The binder, a 90-residue helical minibinder, covers a mixed surface on a GCN5-related N-acetyltransferase from Bacillota. A target helix presents aromatic and small nonpolar side chains, while neighboring strands and loops add further hydrophobic groups, polar side chains and exposed backbone.

Target sequence: MNENYRIARLNIDSIKKYGALDLVWKIFEEFEAPDYPDEGIEEFRKFLDFETIKQKISRNEMFFWGCFSGDAIVGVIAARQPCHISLLFVNKEHHRRGIGRELFHTVTSFYAAAGIHQEITVHSSPYAVEVYHKLGFVDTDTEQLLNGIRFTPMKYILR

Starting binder sequence: MGPEEFRRRTERVIAEARELAAAVENEEVRDLARNLARRLEEALSAGDREAVEAVLEVFLWHLSQRAPLVGPERMAGLRRLFSLMEEPGS

Structure prediction before any mutation:
């Protein structure tokens, strides 16, 4: 990762302050939403509702990290219990800098330190499949459809 | 929070995890409690505060999912101890 970036754990206040959910929505709307039916787009909008995210963080059900260039958030990763990647989004203007890989390695280090999980899972959108393959994920089933959302279940072996 | 207070609070959680493992008959909860204590000891010995925090956050969720098997008094005590680890000293 470029020396001008830093990764930090996010809390409810910093998620709001830096517009982490707005960044995720903007990237989704531009690159993923065109491949989704309206039902799937609305489902993702509800998932990103701030009050919903606030409750999950308060219940220790989700963890967020952000990557920053100066004071600007340029990438977000979120994990939910038990050991599942919920979000991984990097601003396109900052691609090819290793930001996604470093965000992911922050999550692997977090769960490896806890030492209770042997693998991390994800439900990859069709857009993100190649990104997760490059990070070292492998498919665990063929593409599925649930509530208007297409996804490919995948796993990564911790270690 | 300073290093000595952090160590003391972490050691308190380790002690409570060991008491839980000794008190509960359910093997899954016993295994969780033993692993919690072991992981905290390892992280604390390494001086790895981030690892201590990760162990606490992940295991709190796992124990909470099994709260009836842990028991209400023990679960409340564990939640209180974990909360103290998140806050600066009060």
């Amino acid at each position: 990762m470029n020396e001008n970036y830093r990764i930090a754990r996010l809390n409810i206040d910093s998620i709001k302050k830096y517009g982490a959910l707005d960044l995720v929505w903007k990237i989704f709307e531009e690159f993923e939403a065109p491949d989704y039916p309206d039902e799937g787009i609305e489902e993702f909008r509800k998932f990103l509702d701030f009050e919903t995210i606030k409750q999950k963080i308060s219940r220790n059900e989700m963890f967020f990290w952000g990557c920053f260039s100066g004071d600007a958030i340029v990438g977000v990763i979120a994990a939910r219990q038990p050991c599942h990647i919920s979000l991984l989004f990097v601003n396109k203007e900052h691609h090819r800098r290793g930001i996604g890989r470093e965000l992911f390695h922050t999550v692997t280090s977090f769960y490896a330190a806890a030492g209770i999980h042997q693998e991390i899972t994800v439900h990859s959108s069709p857009y993100a499949v190649e990104v997760y393959h490059k990070l070292g994920f492998v498919d665990t089933d063929t593409e599925q459809l649930l509530n208007g959302i297409r996804f490919t279940p995948m796993k990564y072996i911790l270690r | 929070m300073g290093p000595e207070e952090f160590r003391r609070r972490t050691e308190r959680v380790i002690a409570e995890a060991r008491e839980l493992a000794a008190a509960v008959e359910n093997e899954e909860v016993r295994d969780l409690a033993r692993n919690l204590a072991r992981r905290l000891e390892e992280a604390l010995s390494a001086g790895d505060r981030e690892a201590v925090e990760a162990v606490l956050e992940v295991f709190l969720w796992h124990l909470s999912q099994r709260a009836p098997l842990v028991g209400p008094e023990r679960m409340a005590g564990l939640r209180r101890l974990f909360s103290l680890m998140e806050e600066p000293g009060s």

All structures and binding effects described here are computed, not measured in a laboratory.

Most starting contacts come from binder helix 3. Its A54 rests against target F110, and its V58 against target F110, Y111 and A114. Binder E57 forms a salt bridge with target R9 and also contacts target N60 and F63. Binder F59 and H62 meet target I116, with H62 hydrogen-bonding to target H117, while binder W61 covers target Q81 and P82. From helix 2, binder R39 bonds to the backbone of target G115. Each mutant is made from the parent, the best design so far, and compared with it.

## Mutant 1: F59R, W61V

For F59R with W61V, the predicted binding verdict is strongly unfavorable. The arginine keeps contact with target I116 and bonds to the backbone of target A114 and G115, but binder R39 and H62 lose their hydrogen bonds. The valine reaches target Q81 but not P82. The new bonds apparently cannot offset the removal of two aromatic rings.

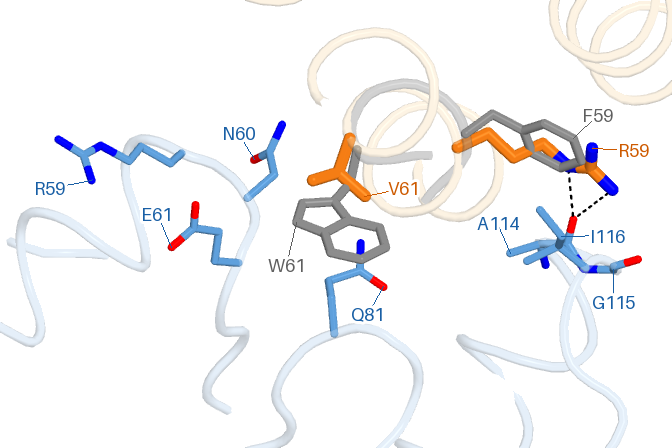
W61V and F59R, with old side chains gray, new ones orange, and target residues including Q81, A114, G115 and I116 blue. These views use one predicted model apiece and draw its polar contacts as dashes; only those that persist from model to model count as bonds in the text.

## Mutant 2: V58F, L60Q

Built from the parent, the V58F and L60Q mutant is predicted to be much the weaker binder. It cannot be placed reliably on the target, so its contacts are unknown. Binder L60 only grazes target N60, whereas V58 nestles among target F110, Y111 and A114, where phenylalanine may fit poorly.

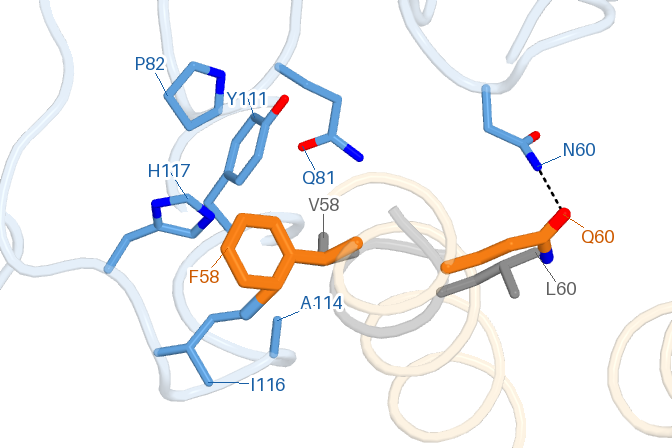
V58F and L60Q with target N60, Q81, Y111 and A114.

## Mutant 3: L20F, N35L

Computation gives tighter binding for L20F with N35L. Binder position 20, in helix 1, has no lasting target contact before or after. In helix 2, L35 gains a contact with target I116 that asparagine lacks. Covering this nonpolar side chain is the likelier cause, although neither swap is tested alone. Both are carried forward in the new parent.

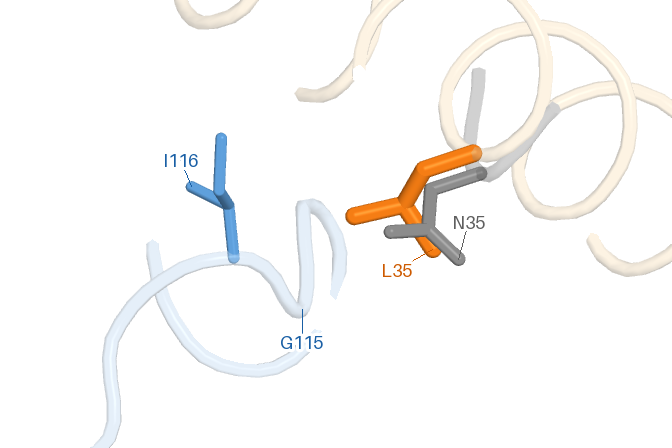
N35L with target G115 and I116.

## Mutant 4: V55M, E57I

V55M and E57I together greatly weaken predicted affinity. Binder M55 sits more fully against target A114, and binder I57 keeps contact with target F63 while adding F110. Isoleucine cannot form the salt bridge to target R9, however, and that loss may outweigh the extra packing.

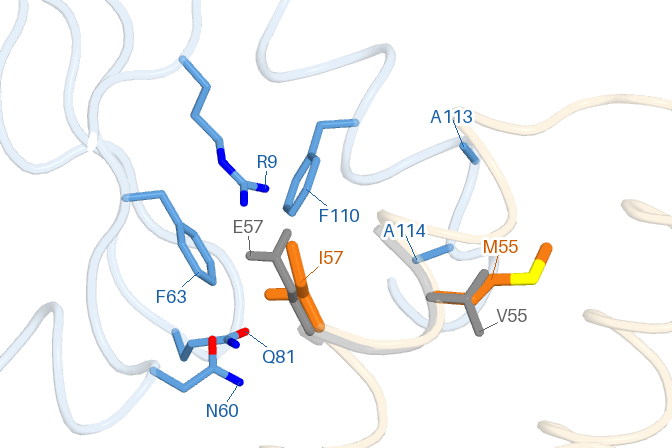
E57I and V55M with target R9, F63, F110 and A114.

## Mutant 5: A51E, A54T, F59N, L60F

For A51E, A54T, F59N and L60F, all in helix 3, the computed verdict is highly unfavorable. Binder E51 settles against target A113, the other swapped positions keep their partners, and binder E57 loses contact with target F63. Placing polar side chains against the nonpolar target A113, F110 and I116 plausibly sheds bound water without compensating bonds.

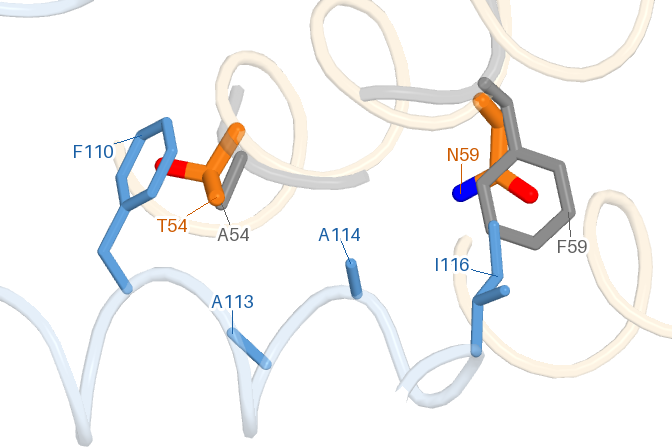
A54T and F59N with target F110, A113, A114 and I116.

## Mutant 6: E57Y, V58Q, W61T, H62Y

The mutant carrying E57Y, V58Q, W61T and H62Y is expected to bind far more weakly than the parent. No dependable bound arrangement emerges. The swaps remove the charge facing target R9, put an amide beside target F110 and Y111, and change both rings near target P82 and H117, so no single cause stands out.

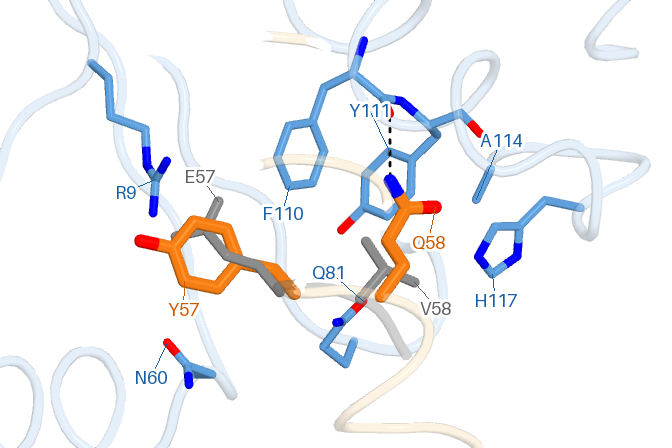
V58Q and E57Y with target R9, N60, F110 and Y111.

## Mutant 7: V55M, E57V, V58M, H62W

Much weaker binding is computed for V55M, E57V, V58M and H62W. The binder's position on the target is uncertain. Valine cannot pair with target R9, and the three larger side chains may crowd the target surface between F110 and H117.

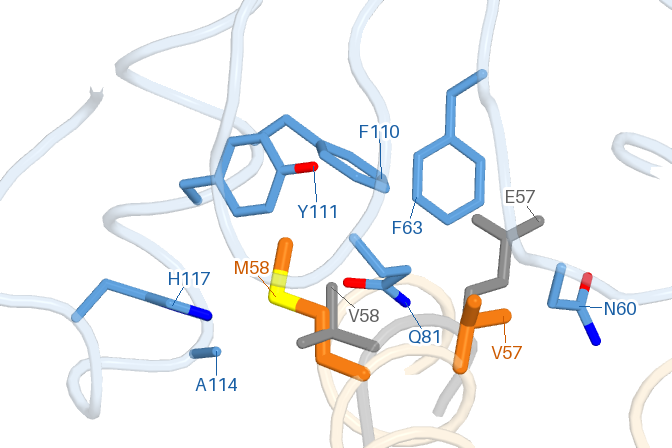
V58M and E57V with target F63, F110, Y111 and A114.

## Mutant 8: R9K, E19R, L63F, A76G

The binder swaps R9K, E19R, L63F and A76G leave predicted affinity about as it is. These positions, spread over helices 1, 3 and 4, make no persistent target contact in either form. Binder R39 gains packing against target A114 without evident benefit, and the parent is kept.

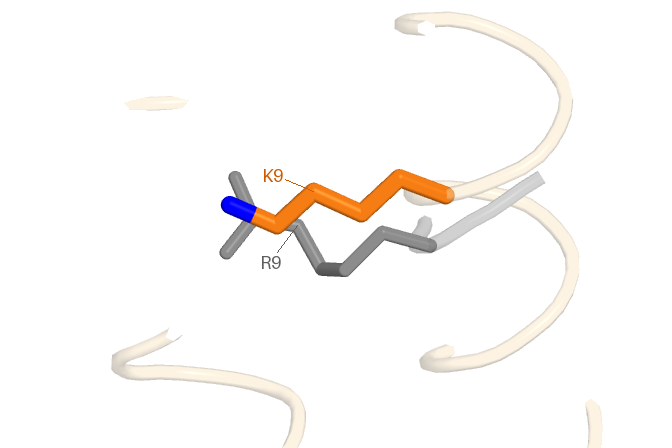
Binder swap R9K, with no target residue close enough to draw.

## Mutant 9: R12E, E57Y, S64A, P88V

With R12E, E57Y, S64A and P88V, the modelled verdict is neutral, and the parent stays. Of these binder positions, only 57 engages the target. Tyrosine replaces the salt bridge with a hydrogen bond to target R9, lies against target R9, N60, F63 and F110, and makes backbone hydrogen bonds with target N60 and Q81. A polar link combined with broad packing may therefore substitute for the charge.

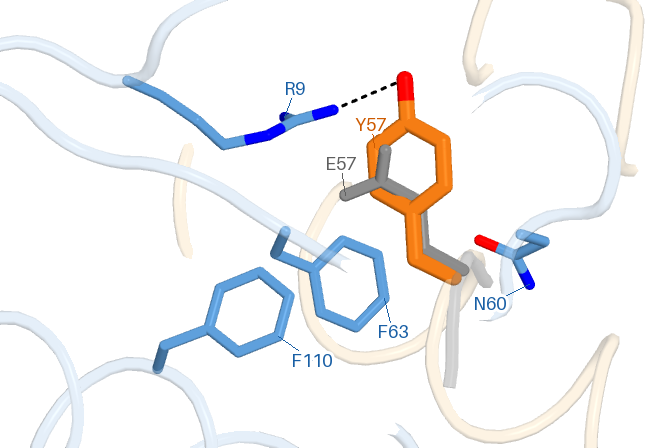
E57Y with target R9, N60, F63 and F110.

## Mutant 10: R39H, A51F, E57T, F59L

Adding R39H, A51F, E57T and F59L to the parent yields a far weaker predicted binder. Binder F51 meets target A113, and binder L59 still touches target I116. However, binder T57 has no link to target R9, H39 bonds to the target backbone at A114 but no longer G115, and binder W61 loses target E61. These losses probably outweigh threonine's new backbone bonds with target N60 and Q81.

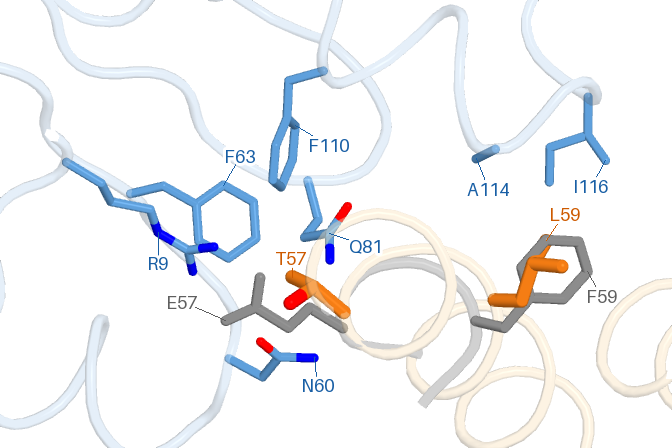
E57T and F59L with target R9, N60, F63 and I116.

## Mutant 11: A54D, H62T

A54D with H62T weakens predicted affinity. Binder D54 places a charge against the ring of target F110, while binder T62 keeps contact with target I116 but loses the hydrogen bond to target H117. Either could explain the decline, which comes despite added packing elsewhere against target A113 and A114.

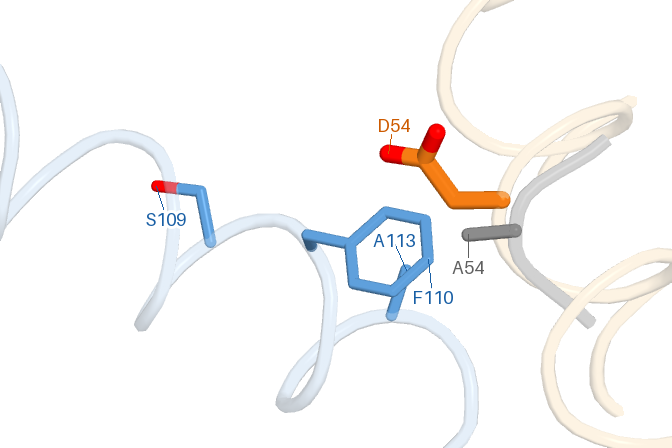
A54D with target S109, F110 and A113.

## Mutant 12: L32A, R39P, E57K, H62W

The prediction for L32A, R39P, E57K and H62W is sharply unfavorable. Without a trustworthy model of the complex, only chemistry suggests why. Lysine would face the like-charged target R9, and proline could distort helix 2 while removing arginine's bonds to the target backbone. Binder L32 only brushes target I116, but replacing H62 risks the bond to target H117.

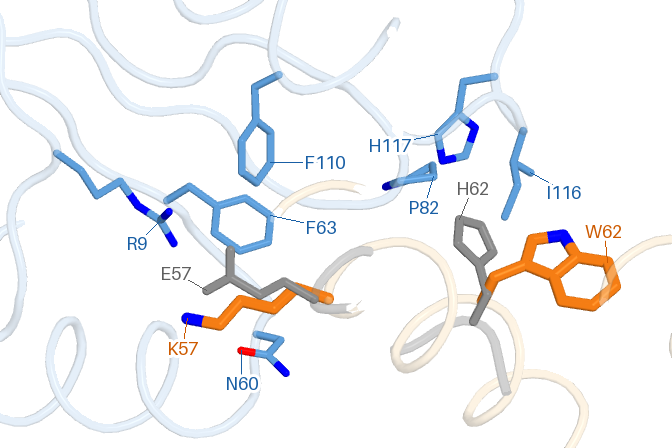
E57K and H62W with target R9, F63, I116 and H117.

## Mutant 13: A54I, W61Q

Relative to the parent, the A54I and W61Q mutant is modelled as a much weaker binder. Binder I54 extends from target F110 to A113 and A114, while binder Q61 touches target N60, E61 and Q81 but loses P82. The same loss accompanies W61V, suggesting that tryptophan's broad ring matters, though crowding by isoleucine remains possible.

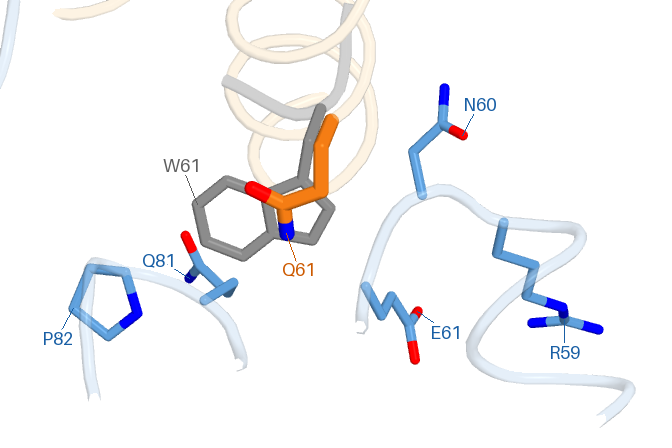
W61Q with target N60, E61, Q81 and P82.

## Mutant 14: L32R, F59P

Calculated binding is far weaker with L32R and F59P. The bound geometry is unresolved. Proline removes the ring that meets target I116 and, lacking an amide hydrogen, probably disrupts helix 3. Arginine also introduces charge near that same nonpolar target residue.

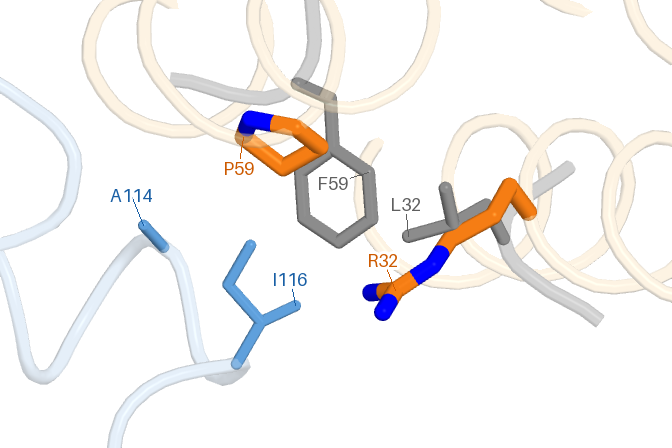
F59P and L32R with target A114 and I116.

## Mutant 15: E19R, E57D, F59Y, S64A

E19R, E57D, F59Y and S64A together improve predicted affinity. The shorter binder D57 keeps the salt bridge to target R9 and the contact with F63, and hydrogen-bonds to target N60. Binder Y59 retains target I116 while adding packing and a hydrogen bond to the backbone at target A114. Binder V58 also gains contact with target F63 and a backbone bond with Q81.

Binder positions 19 and 64 form no stable contacts, so the conservative swaps at 57 and 59 are the likelier contributors, though neither is isolated. All four pass into the new parent.

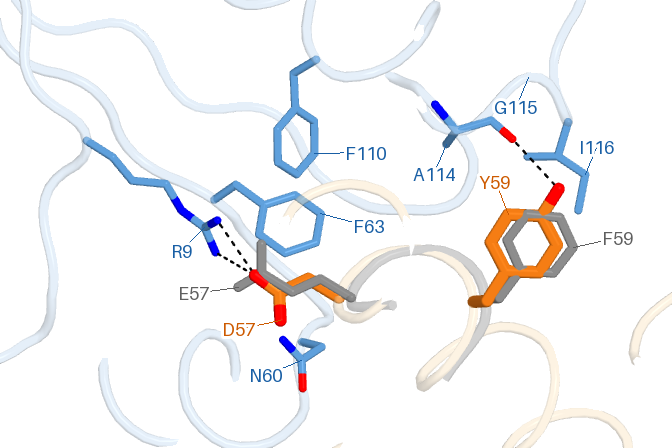
E57D and F59Y with target R9, N60, A114 and I116.

## Mutant 16: A54N, D57Y, V58I, H62Y

For A54N, D57Y, V58I and H62Y, the computed verdict is very unfavorable. Binder Y57 trades the salt bridge for a hydrogen bond to target R9 and loses the bond to N60. Binder I58 loses target F63 and Q81, and N54 sets an amide against target F110. Binder Y62 bonds to target H117 and the P82 backbone. Since mutant 9 tolerates Y57, the other swaps may share responsibility.

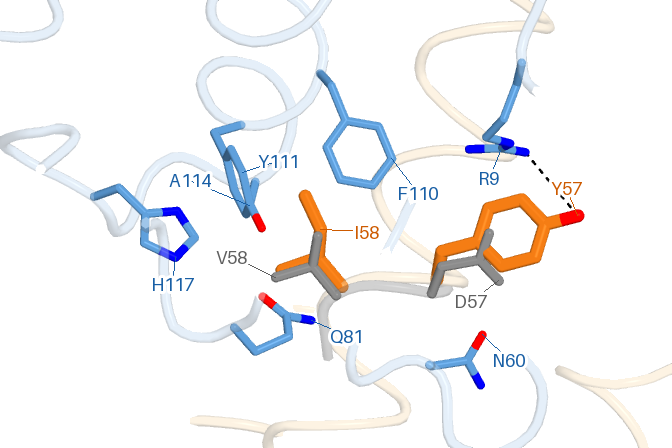
V58I and D57Y with target R9, N60, Q81 and F110.

## Mutant 17: A22G, P72K

The A22G and P72K mutant is predicted to bind neither more strongly nor more weakly than the parent. These binder positions, in helices 1 and 4, have no sustained target contact before or after, consistent with that result. Neither swap is kept.

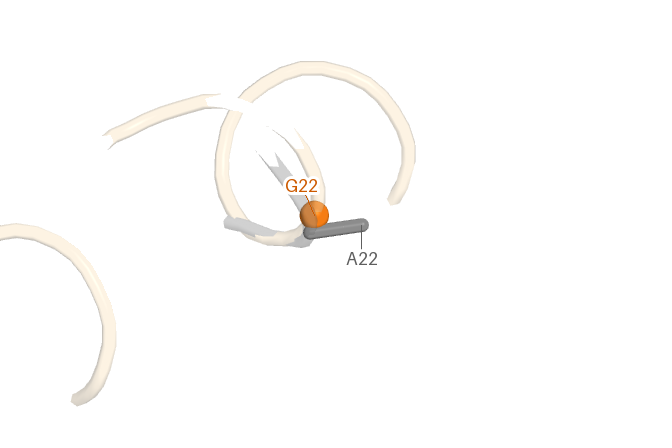
A22G, with no target residue near enough to show.

## Mutant 18: A22G, P68S

Computed binding is essentially unaltered by A22G with P68S. Neither position engages the target, although 68 belongs to helix 3. Binder V58 loses its contacts with target F63 and Q81, which suggests that these contribute little. The parent is retained.

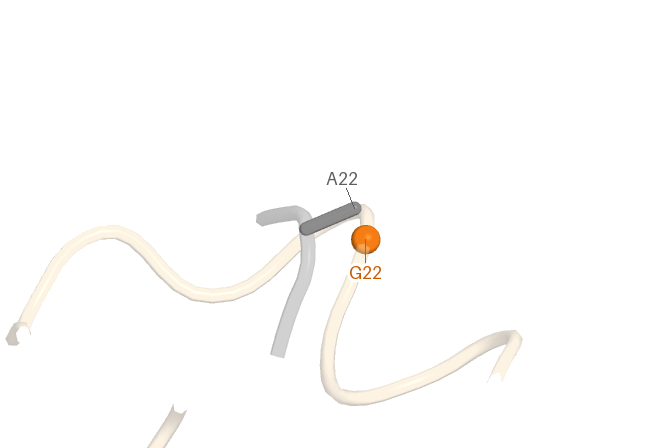
A22G, with no target residue within drawing range.

## The resulting design

The best design overall is mutant 15, which differs from the start by E19R, L20F, N35L, E57D, F59Y and S64A. Its interface is predicted with confidence.

Final binder sequence: MGPEEFRRRTERVIAEARRFAAAVENEEVRDLARLLARRLEEALSAGDREAVEAVLDVYLWHLAQRAPLVGPERMAGLRRLFSLMEEPGS

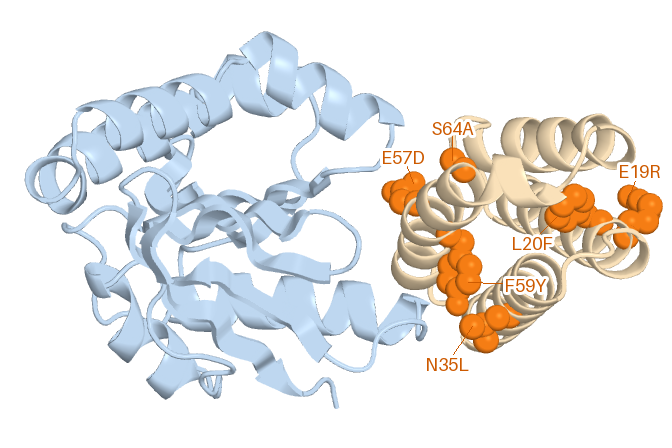
The whole final complex, with the target pale blue, the binder pale orange, and side chains that differ from the start as orange spheres.

Because every mutant combines swaps, preferences at single positions remain inferences. The predictions favor an interface carried by binder helix 3, with small nonpolar A54 and V58 against the target patch around F110. Binder position 57 does best with a link to target R9: aspartate appears in the best design, glutamate serves, and tyrosine is tolerated in one setting. Aromatic rings complete the face, with binder Y59 covering target I116 and bonding to the A114 backbone, binder W61 spanning target Q81 and P82, and binder H62 bonding to target H117. Helix 2 supports them with a nonpolar L35 beside target I116 and R39 bonded to the target backbone at G115.

The predictions disfavor designs with bulky or polar residues at binder positions 54 and 58, a positive charge or no partner for target R9 at 57, loss of the rings at 59, 61 or 62, or proline within the contacting stretches of helix.